User: One isoleucine, on a strand of an ATP-dependent zinc protease from Chitinophagales, meets two loops of a nanobody at once.

The protease is the target: MKKDFRHIIGRTDKVDFPELDLYNIEAKIDSGAYTSSIHCENVMAFYSQNDHYVSFTIYDKEMPITKEGKVFASKQVKNSFGQIEYRYSINTVINLFGENYIIELALTNRSSMKFPVLLGRKLLRDHFIVDVTRQNLSYREKIKKQVNAEKPYKPGTKKDRLQ

The nanobody is the starting binder: QVQLQESGGGLVQPGGSLRLSCAASGSVLSIWSAGWYRQAPGKQREQVATINFDGRTNYADSVKGRFTISRDNAKNTVYLQMNSLKPEDTAVYYCNALAQVSPNRAEESWGQGTQVTVSS

Backbone model:
Amino acid sequence: MKKDFRHIIGRTDKVDFPELDLYNIEAKIDSGAYTSSIHCENVMAFYSQNDHYVSFTIYDKEMPITKEGKVFASKQVKNSFGQIEYRYSINTVINLFGENYIIELALTNRSSMKFPVLLGRKLLRDHFIVDVTRQNLSYREKIKKQVNAEKPYKPGTKKDRLQ
Amino acid sequence: QVQLQESGGGLVQPGGSLRLSCAASGSVLSIWSAGWYRQAPGKQREQVATINFDGRTNYADSVKGRFTISRDNAKNTVYLQMNSLKPEDTAVYYCNALAQVSPNRAEESWGQGTQVTVSS
């Protein structure tokens, strides 16, 4: 695969998760992590109709919003007090540079509120080259396209999702 | 490039049934999520039914209980079963889908539309 087809992404950006109805969420590149993560609280797993789900609370501009997703992976971890806990992940869609990527998100309670989303190597490795001197490259491209796209309403896209 | 093709539209009497199909072609591994939308003349396009990647569905109030969306990923096809059809259901019906084209990429696409006419 040739490198010339990869997007340049800055050290931070504002990203969209359409399936979670989250838009313009602050994200930071974390090349030291393999799996991407999102800050959330009240992570509780449950079963429904033989499928494994997780309920979690995320913050959209300081507003708590509870979501549910199908568990993709679970992992036993030891917390700072030596207790066994379970960490869960989901698969969802992230939109970057107008393109949809399927991303695994670990559901964690440790990201700073400044950057609730950390983007890891699993997402980055085949799609992006990181320029640590730049930021908001995907967001700026999105805003530029929105300003240029004052043409007629496009059905079924933006009105069906939170911004 | 993913292409979506709707079929199954037509003319039906009030109270009748139709099943719409939306087949995805191209380099498609699966249908990640999909929806049916409709547009009557002089009206804005509206969401009718959606199905997300984990199988959960959502319906417009005007069709709830009468319409059922489903997905068959062995055939890369999405369906809309429409029962108890009313003249108000007359519209062009469009399929929208997010198709998985690689393990970590997806492409959104729209179909061309299929006409549903409910008239005696």

What surrounds that isoleucine?

Advisor: Every structure and binding effect here is computed, not measured. Numbering is sequential, not an antibody scheme. The isoleucine, target Ile102, touches binder Trp32 in CDR1 and Gln100 in CDR3. Binder Asn104 and Ala106, also in CDR3, form backbone hydrogen bonds with target Ile102 and Asn100. Binder Arg105 and, in CDR2, Arg56 form salt bridges with target Glu99 and Glu68.

User: Taking the best binder so far as the parent sequence, what happens with isoleucine in place of Ser33 in CDR1 and glutamine in place of Phe53 in CDR2?

Advisor: Predicted binding drops sharply. Both positions only graze target Glu19, before and after, but binder Trp32 loses its hydrogen bond to it, and contacts with target Lys70 and His127 disappear. The substitutions may unsettle their neighbours.

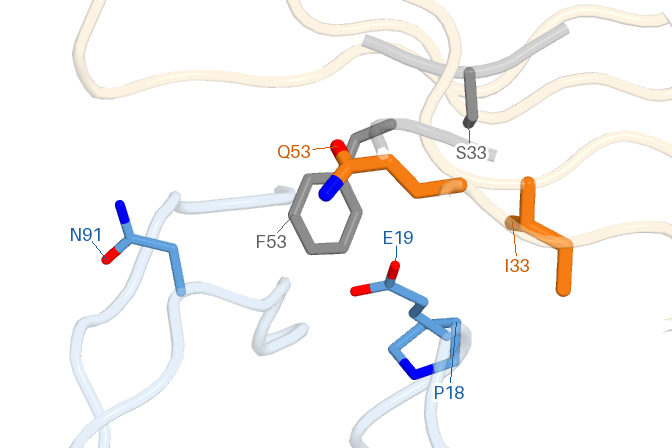
Glutamine in place of Phe53 and isoleucine in place of Ser33 near target Glu19 and Asn91, with old side chains gray, new ones orange and target residues blue. Dashes in these pictures mark polar contacts in a single prediction; only those that persist from model to model count as bonds in the text.

User: Would tyrosine in place of Ser33 with histidine in place of Arg105 mature affinity?

Advisor: No, predicted affinity erodes badly. The binder docks differently: Tyr33 finds no lasting partner, and His105 leaves target Glu99 for Ala45 and Tyr47. Mostly uncharged, histidine probably cannot sustain the salt bridge.

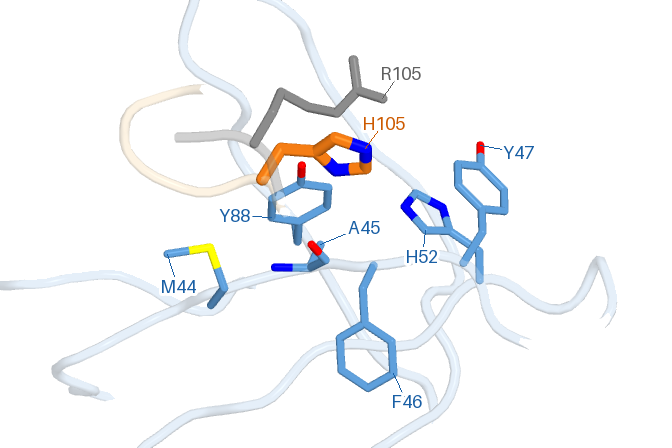
Histidine in place of Arg105 near target Ala45 and Tyr47, with the old binder overlaid on the new pose.

User: Does the mutant with tryptophan in place of Asn104 and asparagine in place of Arg105 retain less affinity?

Advisor: Yes, far less is predicted, and its placement is uncertain. Added bulk near target His127 or lost charge beside Glu99 could be responsible.

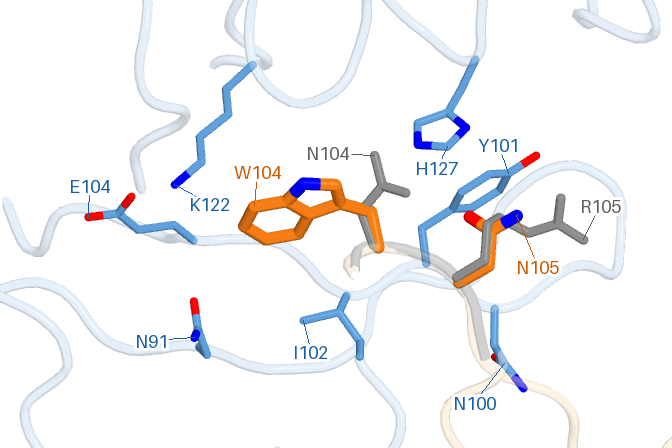
Tryptophan in place of Asn104 and asparagine in place of Arg105, with target Ile102 and His127.

User: Do lysine in place of Arg105 and leucine in place of Ala106 hurt or help?

Advisor: They help predicted binding, and both join the parent sequence. The pose shifts, with lysine preserving the salt bridge to target Glu99. Leucine keeps alanine's backbone bond and adds packing against target Val93, Asn100 and Ile102, plausibly burying more hydrophobic surface.

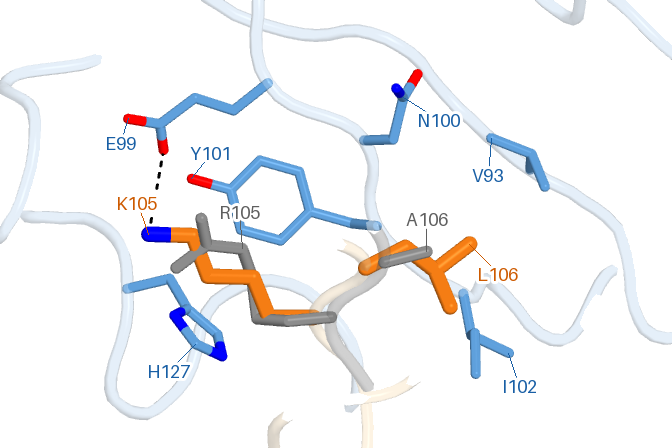
Lysine in place of Arg105 and leucine in place of Ala106, with target Val93, Glu99 and Ile102.

User: Which binds more tightly, that parent or a mutant with lysine in place of Arg56 and aspartate in place of Lys105?

Advisor: The parent, by a wide predicted margin. The mutant has no reliable placement. Aspartate would face target Glu99 with a like charge, probably turning attraction into repulsion.

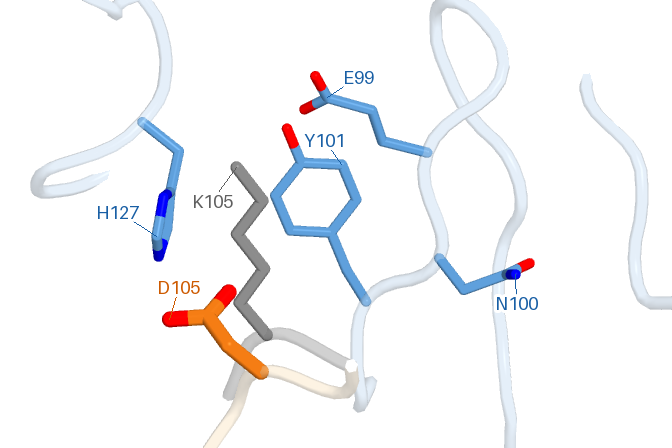
Aspartate in place of Lys105 near target Glu99, overlaid on the parent's pose.

User: What is the effect of serine in place of Thr50 and histidine in place of Phe53 in CDR2, plus valine in place of Ala99 in CDR3?

Advisor: Positive for predicted affinity, so all three carry forward. Histidine hydrogen-bonds to the backbone of target Asn91, which phenylalanine's ring cannot do, although binder Trp32 stops packing against Glu19. Binder positions 50 and 99 make no lasting contact, leaving their share unclear.

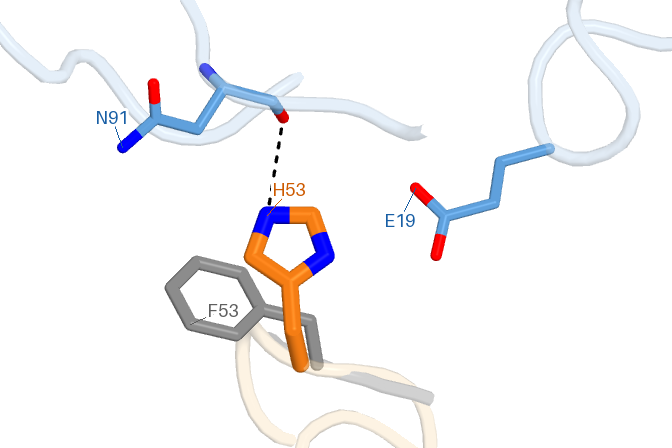
Histidine in place of Phe53, with target Glu19 and Asn91.

User: What happens with alanine in place of Leu98 in CDR3 and arginine in place of Leu106?

Advisor: Binding likely falls steeply, and no dependable pose emerges. Leu98 only brushes the target, whereas Leu106 covers target Val93 and Ile102, a greasy patch that presumably suits a charge poorly.

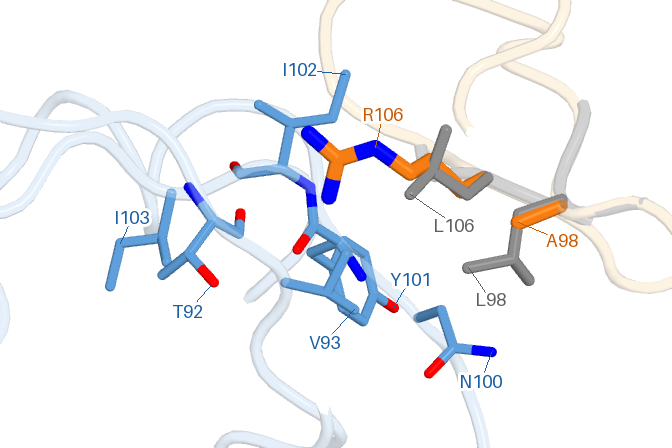
Arginine in place of Leu106 and alanine in place of Leu98 near target Val93 and Ile102, overlaid on the parent's pose.

User: Would valine in place of Arg56 with methionine in place of Lys105 mature affinity?

Advisor: No, predicted affinity erodes. Methionine still lies against target Tyr101 and His127, but the salt bridges to Glu68 and Glu99 both vanish. Either loss could matter.

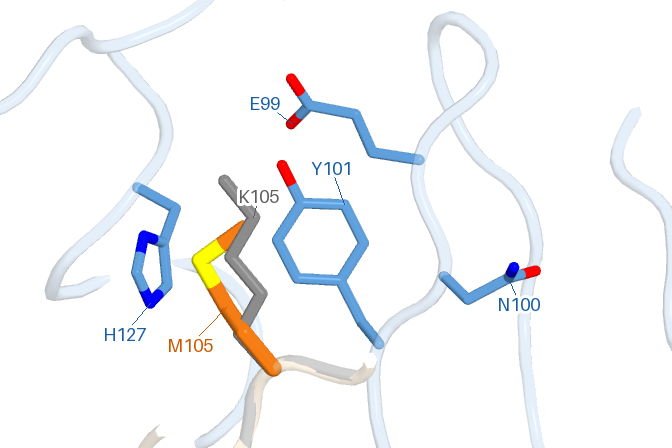
Methionine in place of Lys105, with target Glu99, Tyr101 and His127.

User: Does leucine in place of Arg56, with threonine in place of Pro103 in CDR3, leave less affinity?

Advisor: No, predicted affinity is about the same, and the parent stays. The pose shifts and leucine gives up target Tyr53 and Glu68, while threonine, like proline, just skims Ile102. The Glu68 bridge thus looks dispensable, suggesting Lys105 is the costlier loss in the previous mutant.

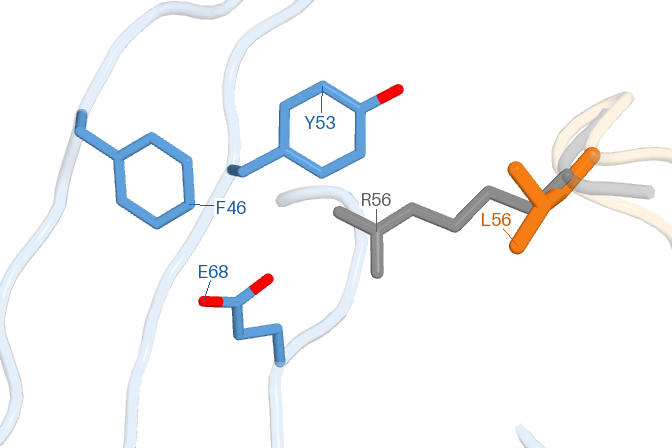
Leucine in place of Arg56, with target Tyr53 and Glu68.

User: Do glutamate in place of Asn104 and aspartate in place of Leu106 hurt or help?

Advisor: They hurt predicted binding severely, leaving the pose unresolved. Aspartate would bring charge to the hydrophobic patch, and glutamate might be repelled by target Asp126.

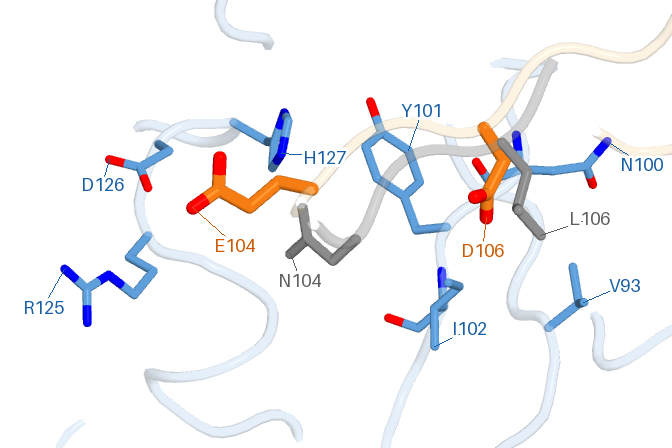
Aspartate in place of Leu106 and glutamate in place of Asn104 near target Val93 and Asp126, overlaid on the parent's pose.

User: Which binds more tightly, the parent or a mutant with leucine in place of Asn104 and tryptophan in place of Leu106?

Advisor: The parent is predicted to, by far. The mutant cannot be placed with confidence, so contacts offer no explanation. Tryptophan may be too large for leucine's spot, or position 104 may prefer a polar group.

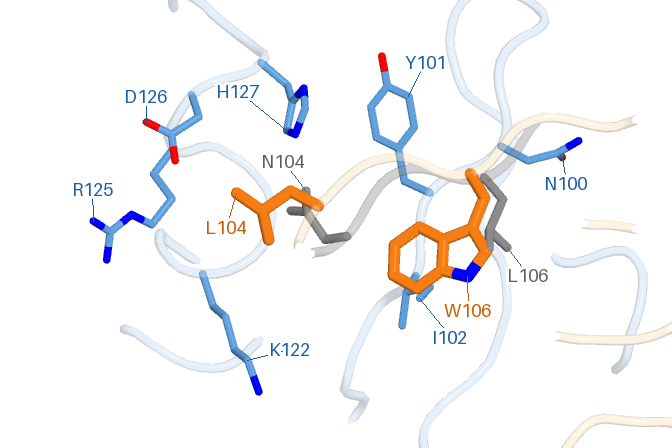
Leucine in place of Asn104 and tryptophan in place of Leu106 near target Ile102 and His127, overlaid on the parent's pose.

User: What is the effect of glutamate in place of Asp54 in CDR2, lysine in place of Arg56 and alanine in place of Leu98?

Advisor: Negative for predicted affinity. Glutamate keeps aspartate's contact with target Lys70 and adds a hydrogen bond to its backbone, but lysine loses target Tyr53 and Glu68, and alanine loses a light touch on Val93 and Asn100. No single cause stands out.

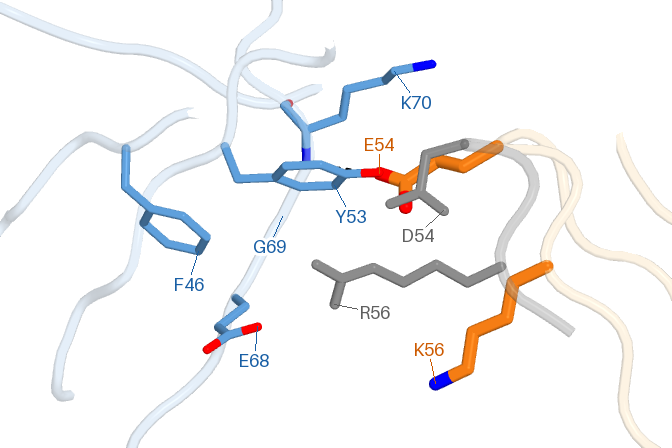
Glutamate in place of Asp54 and lysine in place of Arg56, with target Glu68 and Lys70.

User: What happens in CDR3 with asparagine in place of Ser102, aspartate in place of Asn104 and asparagine in place of Lys105?

Advisor: Binding likely goes down. Asp104 keeps the backbone bond and gains a hydrogen bond to target His127, but sits near the like-charged Asp126. Asn105 loses the Glu99 bridge, and binder Asn102 loses a faint His127 contact. The charge changes seem the likelier cause.

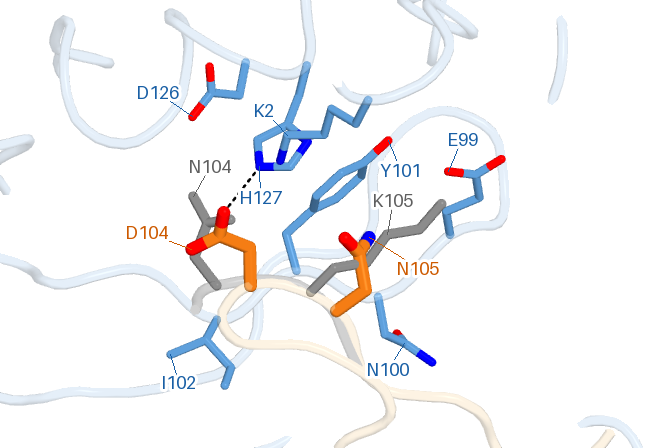
Aspartate in place of Asn104 and asparagine in place of Lys105, with target Glu99, Asp126 and His127.

User: Would histidine in place of Trp32 with serine in place of His53 mature affinity?

Advisor: No, predicted affinity declines. The smaller ring at 32 keeps target Glu19 and Val93 but loses Asn91, Thr92 and Ile102, and serine lacks the bond to Asn91's backbone. Both side chains may be too short.

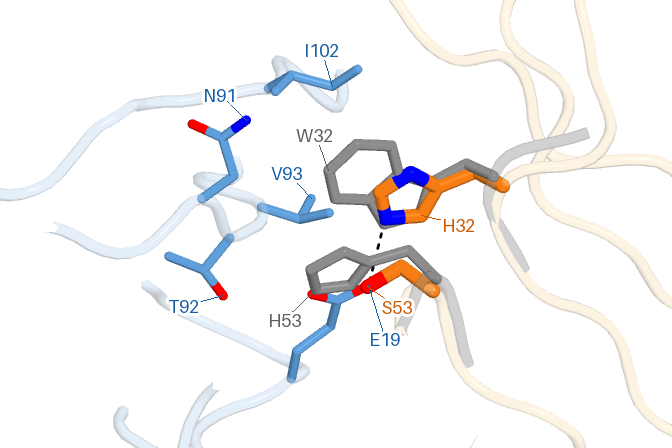
Histidine in place of Trp32 and serine in place of His53, with target Glu19, Asn91 and Val93.

User: Does a mutant with isoleucine in place of His53, tyrosine in place of Asn104 and alanine in place of Leu106 retain less affinity?

Advisor: Yes, less is predicted. In a shifted pose, Ile53 trades target Asn91 for Glu19 and Ile102, Tyr104 rests on His127 without the backbone bond to Ile102, and Ala106 keeps only its backbone bond. The new contacts apparently fail to compensate.

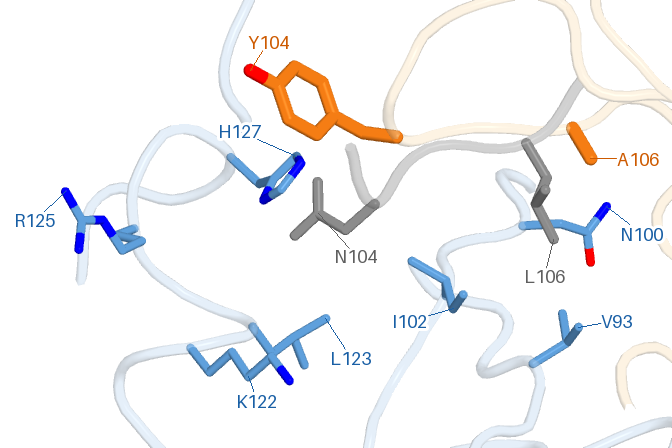
Tyrosine in place of Asn104 and alanine in place of Leu106, with target Val93, Ile102 and His127.

User: Do lysine in place of Asn58 in CDR2 and glutamine in place of Asn104 hurt or help?

Advisor: They help predicted binding, and both enter the parent sequence. Glutamine keeps the backbone bond to target Ile102 and, being longer, hydrogen-bonds to the backbone of Lys122 while packing against His127. Neither residue at 58 holds a contact, so glutamine is the likelier contributor.

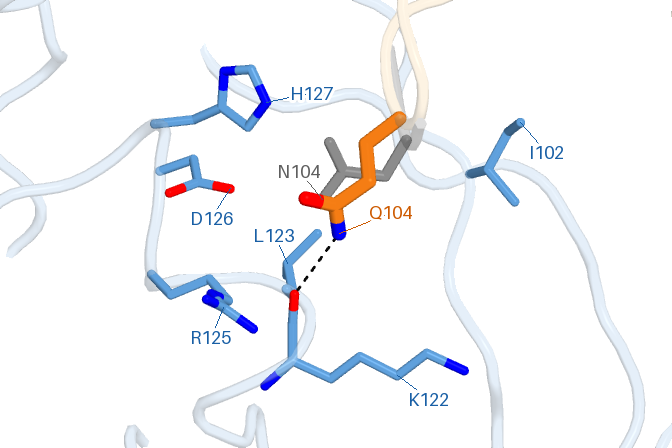
Glutamine in place of Asn104, with target Ile102, Lys122 and His127.

User: Which binds more tightly, this parent or a mutant with asparagine in place of Asp54 and proline in place of Leu106?

Advisor: The parent, by a large predicted margin. Asparagine preserves the contacts with target Lys70, but proline loses Val93 and the backbone bond to Asn100. Lacking an amide hydrogen, it probably disrupts the pairing with the target's strand.

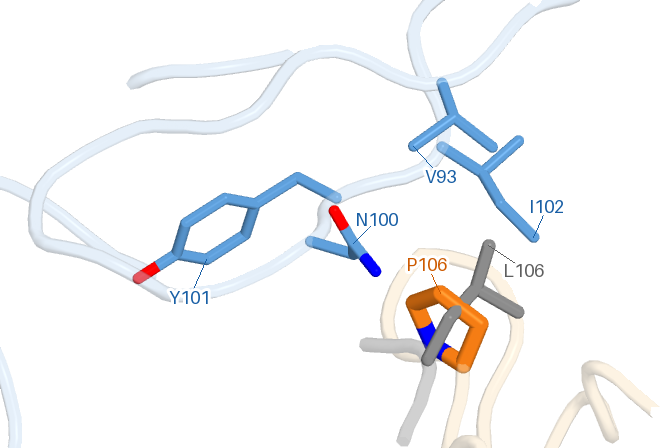
Proline in place of Leu106, with target Val93, Asn100 and Ile102.

User: Which design is best overall?

Advisor: The one carrying Ser50, His53, Lys58, Val99, Gln104, Lys105 and Leu106, which has a confidently modelled interface and is predicted to bind far better than the start.

Its sequence is: QVQLQESGGGLVQPGGSLRLSCAASGSVLSIWSAGWYRQAPGKQREQVASINHDGRTKYADSVKGRFTISRDNAKNTVYLQMNSLKPEDTAVYYCNALVQVSPQKLEESWGQGTQVTVSS

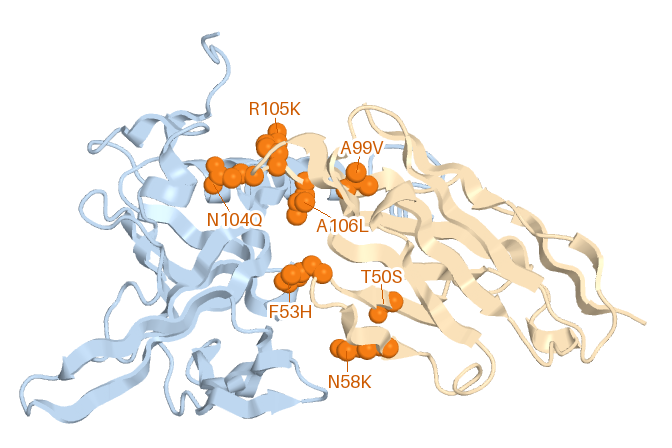
The final complex, with the target pale blue, the binder pale orange and side chains that differ from the start as orange spheres.

User: What does this target want from a binder?

Advisor: Substitutions come in groups here, so individual preferences are inferred. The predictions favor a CDR3 whose backbone pairs with target Asn100 and Ile102, with a neutral amide at 104 reaching Lys122, a positive charge at 105 for Glu99, and a medium hydrophobic side chain at 106 over Val93 and Ile102. They also favor a large aromatic at binder position 32 that hydrogen-bonds to target Glu19, and a polar ring at 53 reaching Asn91's backbone. Binder Asp54 holds target Lys70, while Arg56 looks replaceable. They disfavor acids or bulky hydrophobic groups at 104, loss of the positive charge at 105, and charge, tryptophan or proline at 106.